Q: What chemical problem does this site pose?

A: The target, a MIP18 family-like domain-containing protein from unclassified Candidatus Bathyarchaeota, offers loops and neighbouring helices in which aromatic rings, prolines and methionines lie among small polar groups. An antibody Fv has to cover the greasy parts without stranding polar ones away from water. The structures and binding changes described here all come from computation, not measurement.

Q: Here are the sequences.

Target: MITNVKEEETGVLKVEFVPSSPFCPIAFKLATDIKNAAMKVAGVKKALIYCRGHTMEQQINDMTNKEAQ

Starting design: VH: QVQLVESGGGVVQPGRSLRLSCAASGFTSSNVVMHWVRQAPGKGLEWVALISYDSDIIYYSDSVKGRFTISRDNSKNTLYLQLKSLRPDDTAVYYCVGYELLILPGEILHWGQGTLVTVSS VL: DIQMTQSPSSLSASIGDRVTITCRASRHIYDVLNWYQHKPGRAPKLLIYEASKLEAGVPSRFSGSGSGTDFTFTISSLQPEDFATYYCQQDLSEPWAFGGGTKVDIK

Structure prediction before any mutation:
């Protein structure tokens, strides 16, 4: 599922994942769960989560990476 | 209100072809994935195939791959299943299923009433 | 591919009884599981989605629980109209998989 993890700059983690289906009904929940897990890693101040291979990936990525919580 | 109406079922001989149609209306989203699901007499439900809204993603069950072709015509709001090389074990009620994927967690499933295909000599 | 194992395959119960049906997924499917009622000559009717959420218009005697791999469907007080076959179904990934069904006969 997770296909790429890298530190873009100090304290900023980028995570890419591919859901089990391009039509996965919980892809937004998965993205949110990955973000929450990444933020628990020591030294991480910001996590950018990208869903790939989903028919609504742009909308999911926009909502997941929105700064407002 | 979503409505799905299947048609094109009938009695055919083994080895022959048939085309099923599903007329669709009332979806609230343009991001609808269409499926076919069938049930043979006395058996459970079996997923057959899907097609994405833009027809770019198409999946088949192993039991029909190479024999059935799913397609859709969005200008007519119609889903198709072309059945070729029919076998007696393809005898089933064929259901059209609409899968509306929502941006916030969730989906909406809509079922048609089904159309019967009987394959016998 | 994900397999759904449903049990029992059939049961008989009296009006007013509590009926419990189980499904097990061959791998973790979160809560992405539906329960259907299917009567002969009719389309399957969605009763429960997301493992535990009741579909609109479905009587409250129907309920579902579970997550991960183990799921339970319950009819709290069986009514005469509940004679049907019940199916679980995962829609996390393709191919969709249905349980083998549970035929509920009313004594």

How are the residues told apart?

A: HC and LC mark the binder's heavy and light chains, and unprefixed residues belong to the target. Numbering runs sequentially along each chain. Each trial is compared with the reference, the best design so far.

Q: The first trial is HC L104G, in CDR-H3, where the leucine lies against target F28. What happens?

A: Predicted binding is essentially unchanged, so the reference stays. Glycine only grazes P25 and F28, while LC D31 gains a salt bridge to K29. Either the leucine adds little or the new bridge offsets its loss.

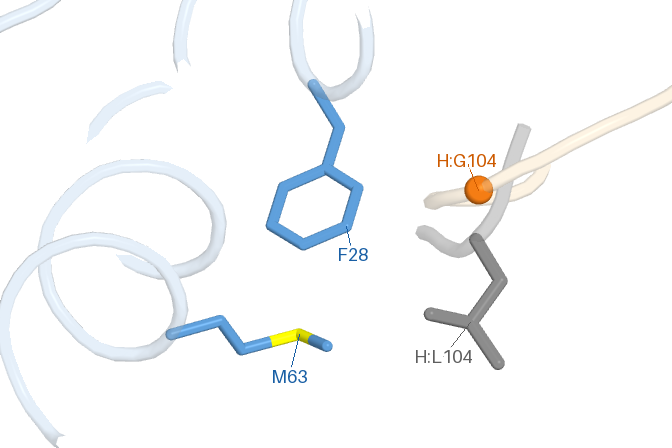
HC L104G near target F28 and M63, with the old side chain gray, the new one orange and target residues blue. These views use one predicted model apiece and draw its polar contacts as dashes; some don't hold up in repeat predictions, and the text doesn't count them.

Q: HC S52, in CDR-H2, rests against target F23. What about HC S52L?

A: This edit is predicted to diminish binding sharply. No reliable pose emerges, so crowding by a bulky, nonpolar side chain is only a guess.

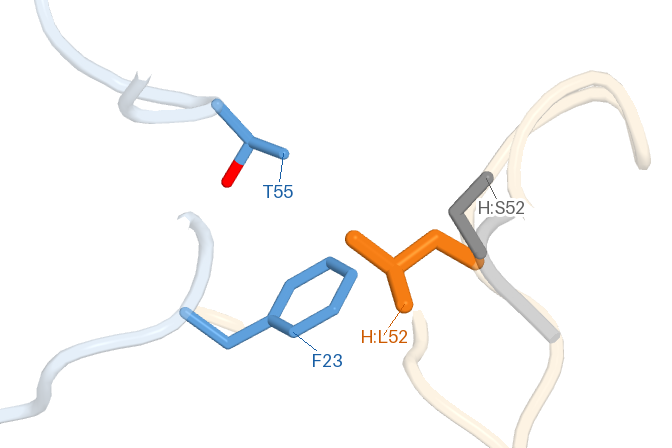
HC S52L laid onto the earlier design's pose, beside target F23 and T55.

Q: HC L50, also in CDR-H2, touches the same ring. How does HC L50V fare?

A: It is expected to be a stronger binder and becomes the reference. Valine still meets F23, HC N31 picks up M56, and HC L104 slips off F28. The shorter side chain may let the ring settle more comfortably.

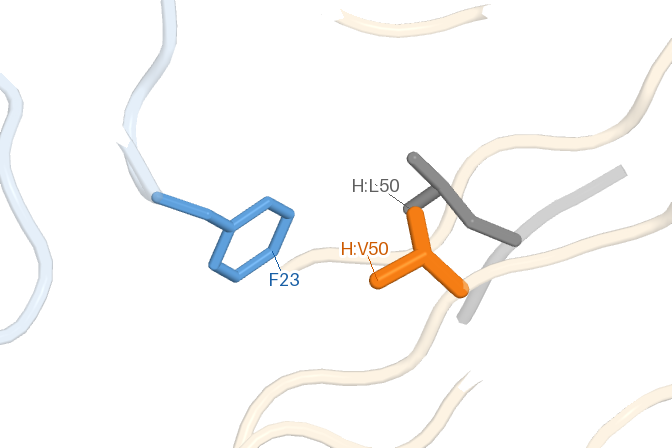
HC L50V beside target F23.

Q: In this reference HC L104 has no consistent target contact. What does HC L104G do here?

A: The prediction hardly moves, and the edit is not kept. Glycine just brushes F28, and there was apparently little packing to lose.

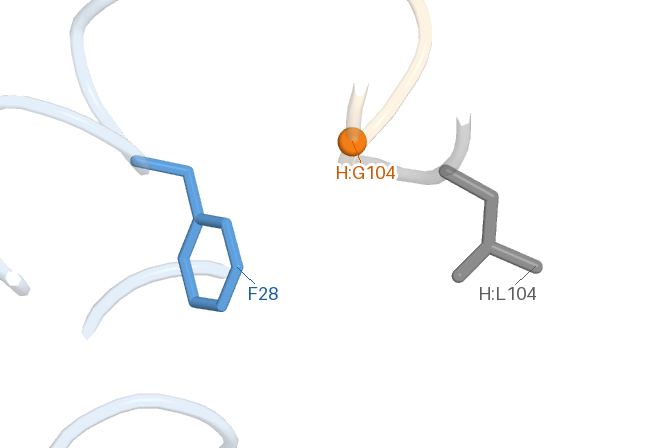
HC L104G near target F28.

Q: HC V33, in CDR-H1, is another neighbour of F23. What comes of HC V33N?

A: It is predicted to diminish binding. Asparagine still touches F23, but HC L101 trades its contact with that ring for one with P25. A polar amide is probably a poorer partner for the ring than valine's methyl groups.

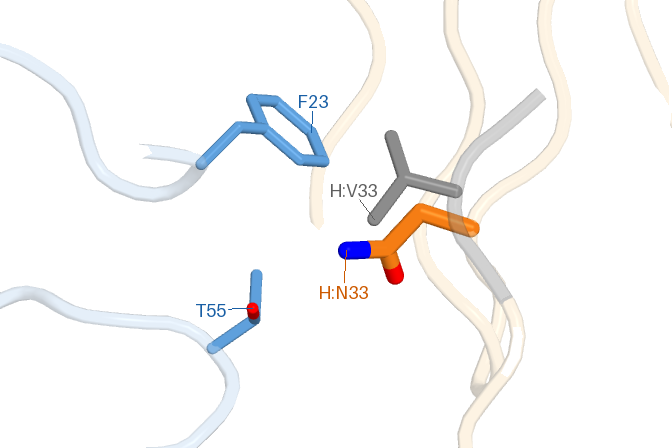
HC V33N with target F23 and T55.

Q: HC I103, in CDR-H3, began against M56, Q59, I60 and M63, but has no lasting contact in the reference. And HC I103S?

A: Binding is expected to stay about level, so isoleucine remains. Serine finds no regular partner either, which suggests the position contributes little in this pose.

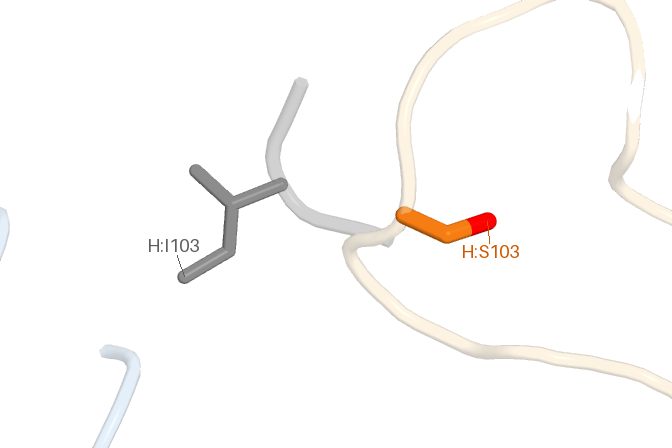
HC I103S, with the old binder laid onto the new pose and no target residue close enough to be drawn.

Q: What if HC V33, lying against F23, is changed by HC V33E?

A: A weaker binder is expected. The pose is too uncertain for its contacts to be read, but as with asparagine, the likely trouble is a polar group, here a charged one, beside a hydrophobic ring.

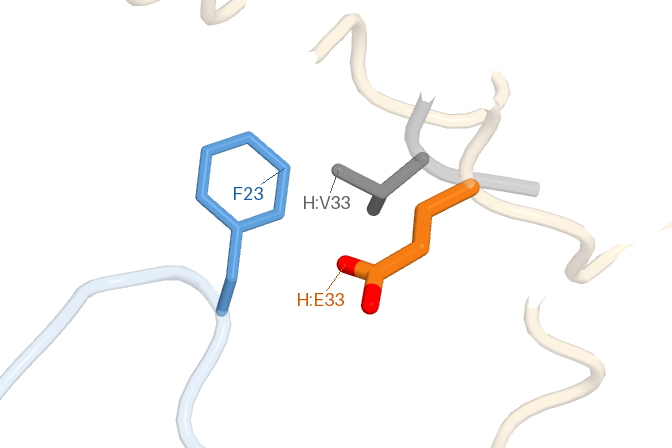
HC V33E near target F23.

Q: HC S52N replaces the serine next to F23 with an amide. What is the result?

A: Expected binding is much the same, and the reference stands. Asparagine keeps the F23 contact and hydrogen bonds to T55, which HC I57 now touches too. The bond may only repay the cost of taking the amide out of water.

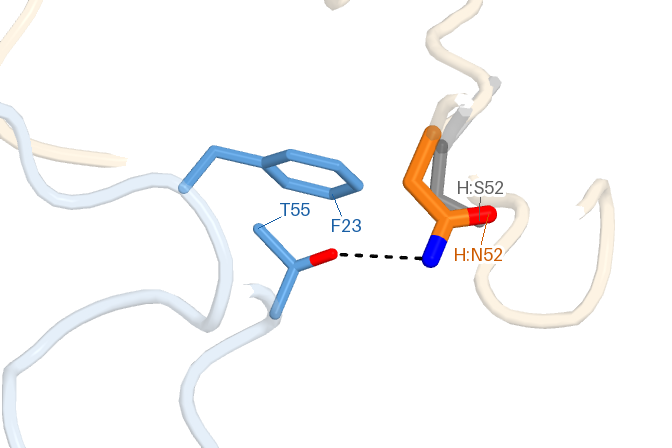
HC S52N with target F23 and T55.

Q: HC Y59, in CDR-H2, leans on P22 and F23. How does HC Y59N compare?

A: It makes no appreciable difference to predicted binding and is not adopted. Asparagine loses those contacts, so the tyrosine's packing seems dispensable.

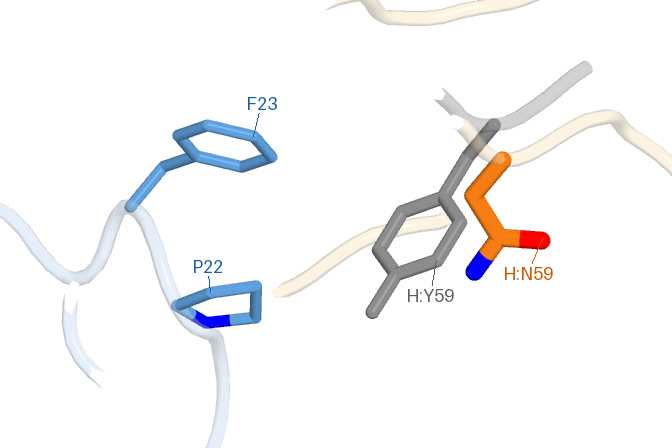
HC Y59N near target P22 and F23.

Q: What about HC S52D, which puts an acid where serine meets F23?

A: The edit is predicted to diminish binding. Like asparagine, aspartate touches F23, hydrogen bonds to T55 and brings HC I57 against that threonine, but HC L101 loses F23. Since the two side chains are so alike in shape, the charge is the probable liability.

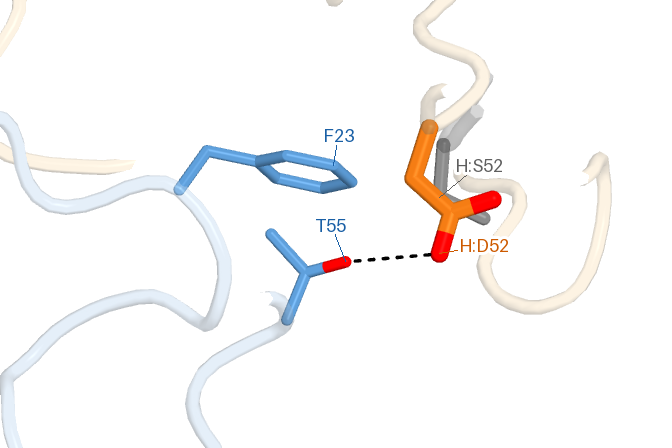
HC S52D with target F23 and T55.

Q: HC P105, in CDR-H3, makes no sustained contact with the target. What does HC P105G do?

A: It is predicted to boost binding, and the reference now carries it along with HC L50V. Glycine itself only skims P25 and F28, but the backbone of HC G106 now hydrogen bonds to that of P25. HC L101 also reaches P25 and HC L104 regains F28, while HC N31 leaves M56. Removing proline's rigid ring plausibly lets the loop mould itself to the target.

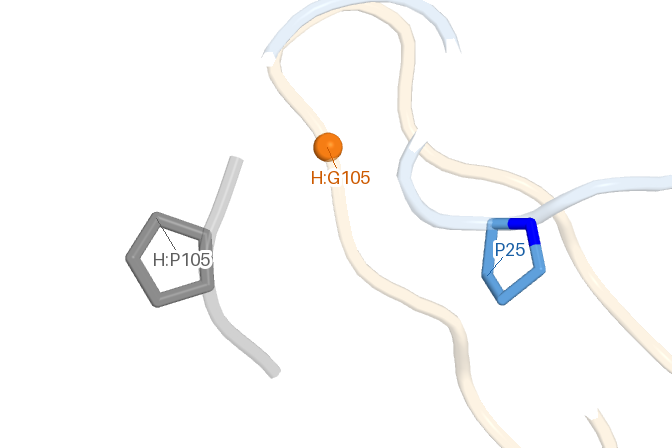
HC P105G near target P25, with the old binder laid onto the new pose.

Q: HC S52G removes the serine side chain beside F23. How does that fare?

A: Neither a stronger nor a weaker binder is expected, so serine stays. Glycine scarcely reaches F23, LC E94 loses a contact with that ring, and HC N31 returns to M56. The serine hydroxyl appears not to be needed.

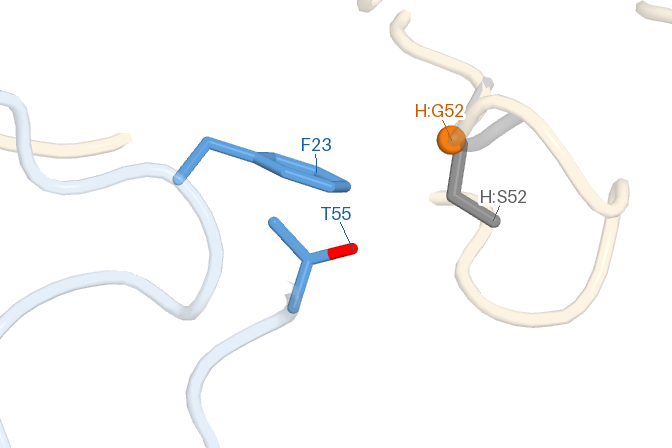
HC S52G with target F23 and T55.

Q: With HC L104 back against F28, what follows from HC L104F?

A: Predicted binding holds roughly steady, and the edit is left behind. Phenylalanine touches both F28 and M63, while HC I103 loses a contact with Q59. Extra bulk seems to earn little on this patch.

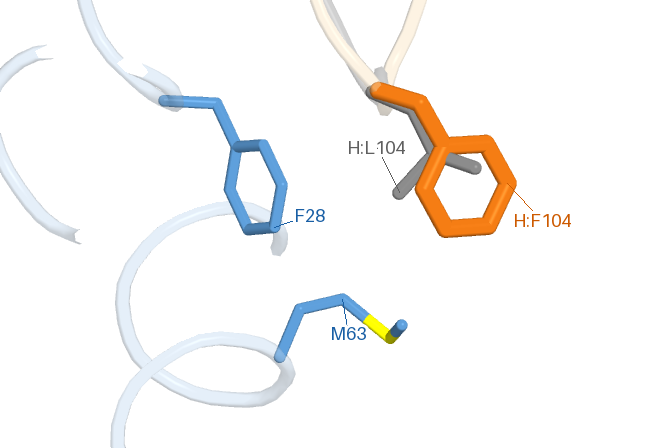
HC L104F with target F28 and M63.

Q: HC V50 sits against F23. What is the effect of the extra carbon in HC V50I?

A: This is expected to be a much weaker binder. Isoleucine still touches F23, and LC L92 even gains a backbone hydrogen bond to S20, so the contacts don't explain the drop. As valine also outranks leucine, the space may be too tight for a longer side chain.

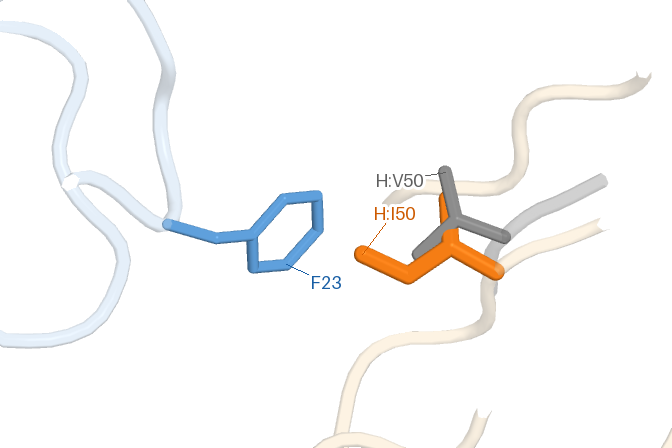
HC V50I beside target F23.

Q: HC L101, in CDR-H3, touches F23, P25 and M56. What about HC L101F?

A: The edit is predicted to diminish binding greatly. Phenylalanine keeps those partners, HC N31 gains M56 and HC I103 gains F28, but the backbone bond from HC G106 to P25 disappears. The larger ring may wedge the loop away from the target's backbone.

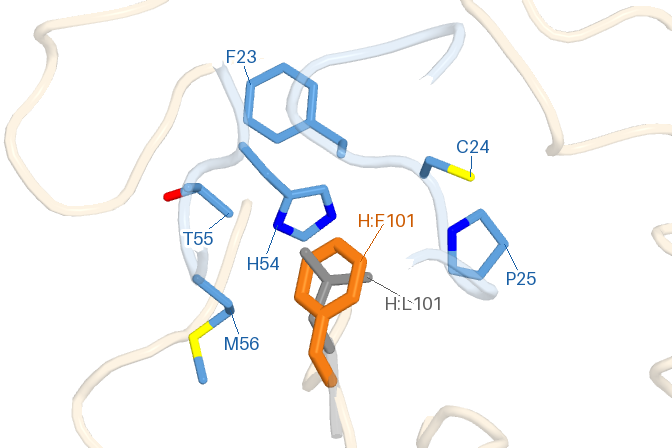
HC L101F among target F23, C24, P25, H54, T55 and M56.

Q: HC E107, further along CDR-H3, lies against P25. What happens with HC E107A?

A: A stronger binder is expected, and this becomes the reference. Alanine makes only glancing contact with P25, but HC Y99 now rests on that proline, while LC E94 comes off F23. The edit probably removes a poorly placed charge and makes room for the tyrosine.

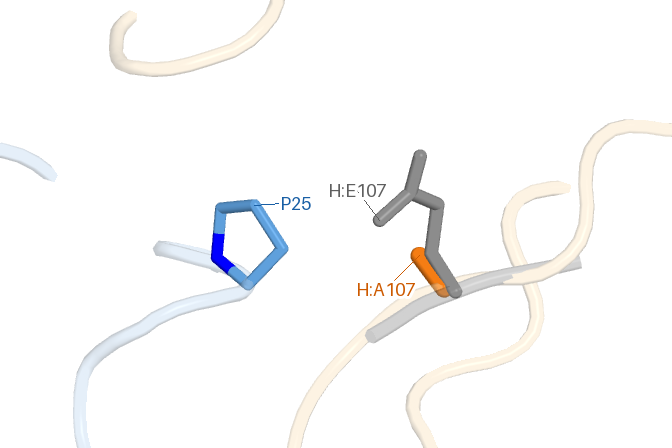
HC E107A beside target P25.

Q: HC S52T adds a methyl group to the serine touching F23. How does it do?

A: It is predicted to diminish binding. Threonine keeps the contact and LC E94 regains F23, so no lost packing accounts for this. Branching close to the backbone may fit badly, whereas asparagine's flat amide can turn toward T55.

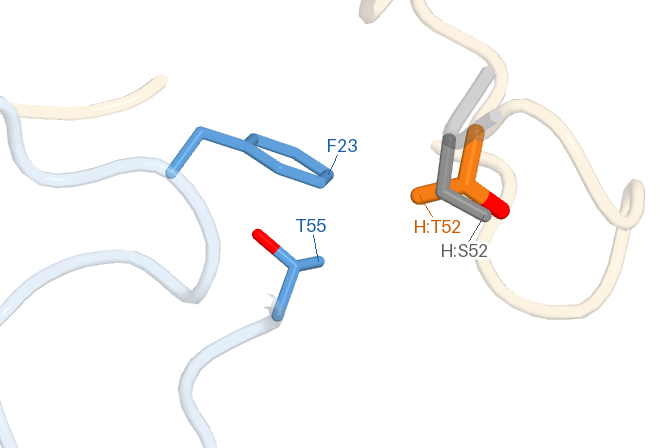
HC S52T with target F23 and T55.

Q: And HC L104V, which shortens the leucine resting on F28?

A: Predicted binding barely shifts, and leucine is retained. Valine only just reaches F28, which fits the indifference this position shows to glycine and phenylalanine.

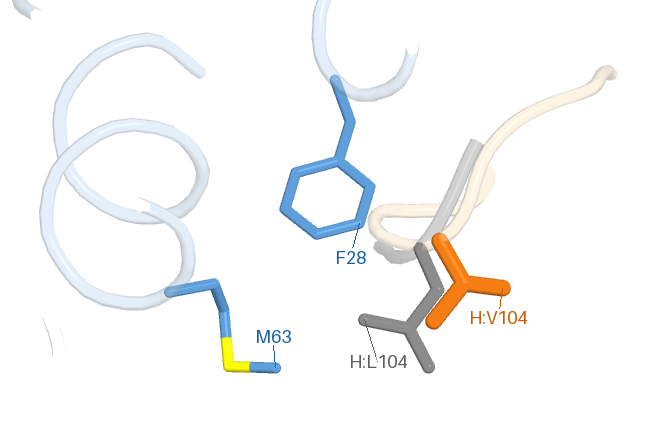
HC L104V near target F28 and M63.

Q: Which design is best overall?

A: The one carrying HC L50V, HC P105G and HC E107A. It is expected to be a far stronger binder than the starting design, although confidence in its modelled interface is only moderate.

Final design: VH: QVQLVESGGGVVQPGRSLRLSCAASGFTSSNVVMHWVRQAPGKGLEWVAVISYDSDIIYYSDSVKGRFTISRDNSKNTLYLQLKSLRPDDTAVYYCVGYELLILGGAILHWGQGTLVTVSS VL: DIQMTQSPSSLSASIGDRVTITCRASRHIYDVLNWYQHKPGRAPKLLIYEASKLEAGVPSRFSGSGSGTDFTFTISSLQPEDFATYYCQQDLSEPWAFGGGTKVDIK

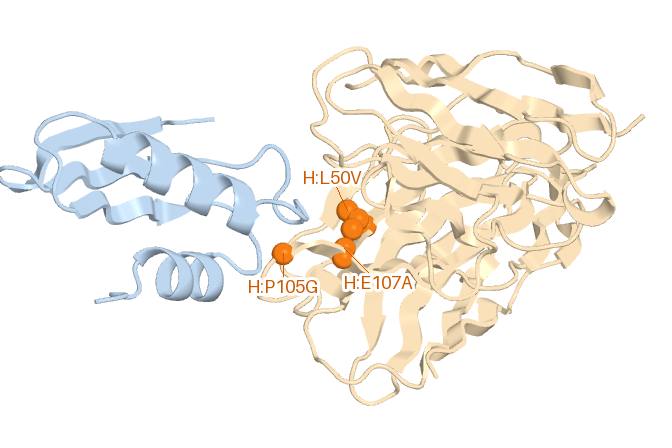
The whole final complex, with the target pale blue, the binder pale orange and the side chains that differ from the start as orange spheres.

Q: So what does this target want from a binder?

A: The predictions favor a close, uncharged fit around target F23 and P25. Against F23, they prefer compact hydrophobic valines at HC 33 and HC 50, and a small neutral residue at HC 52, where serine, glycine and asparagine fare alike. Leucine at HC 101 spans F23, P25 and M56. Around P25, they favor a flexible glycine at HC 105 and a small alanine at HC 107, which go with a backbone hydrogen bond from HC G106 and packing by HC Y99.

HC 59, HC 103 and HC 104 tolerate the edits tried. HC I57 covers P22 and F23, LC Y30, LC V32 and LC L92 gather around I26, and LC E94 hydrogen bonds to S21, but no trial tests these residues.

The predictions argue against polar or acidic groups at HC 33, longer side chains at HC 50, leucine, threonine or aspartate at HC 52, and phenylalanine at HC 101. Every edit they favor makes a side chain smaller, which suggests that this site rewards room to settle more than added bulk.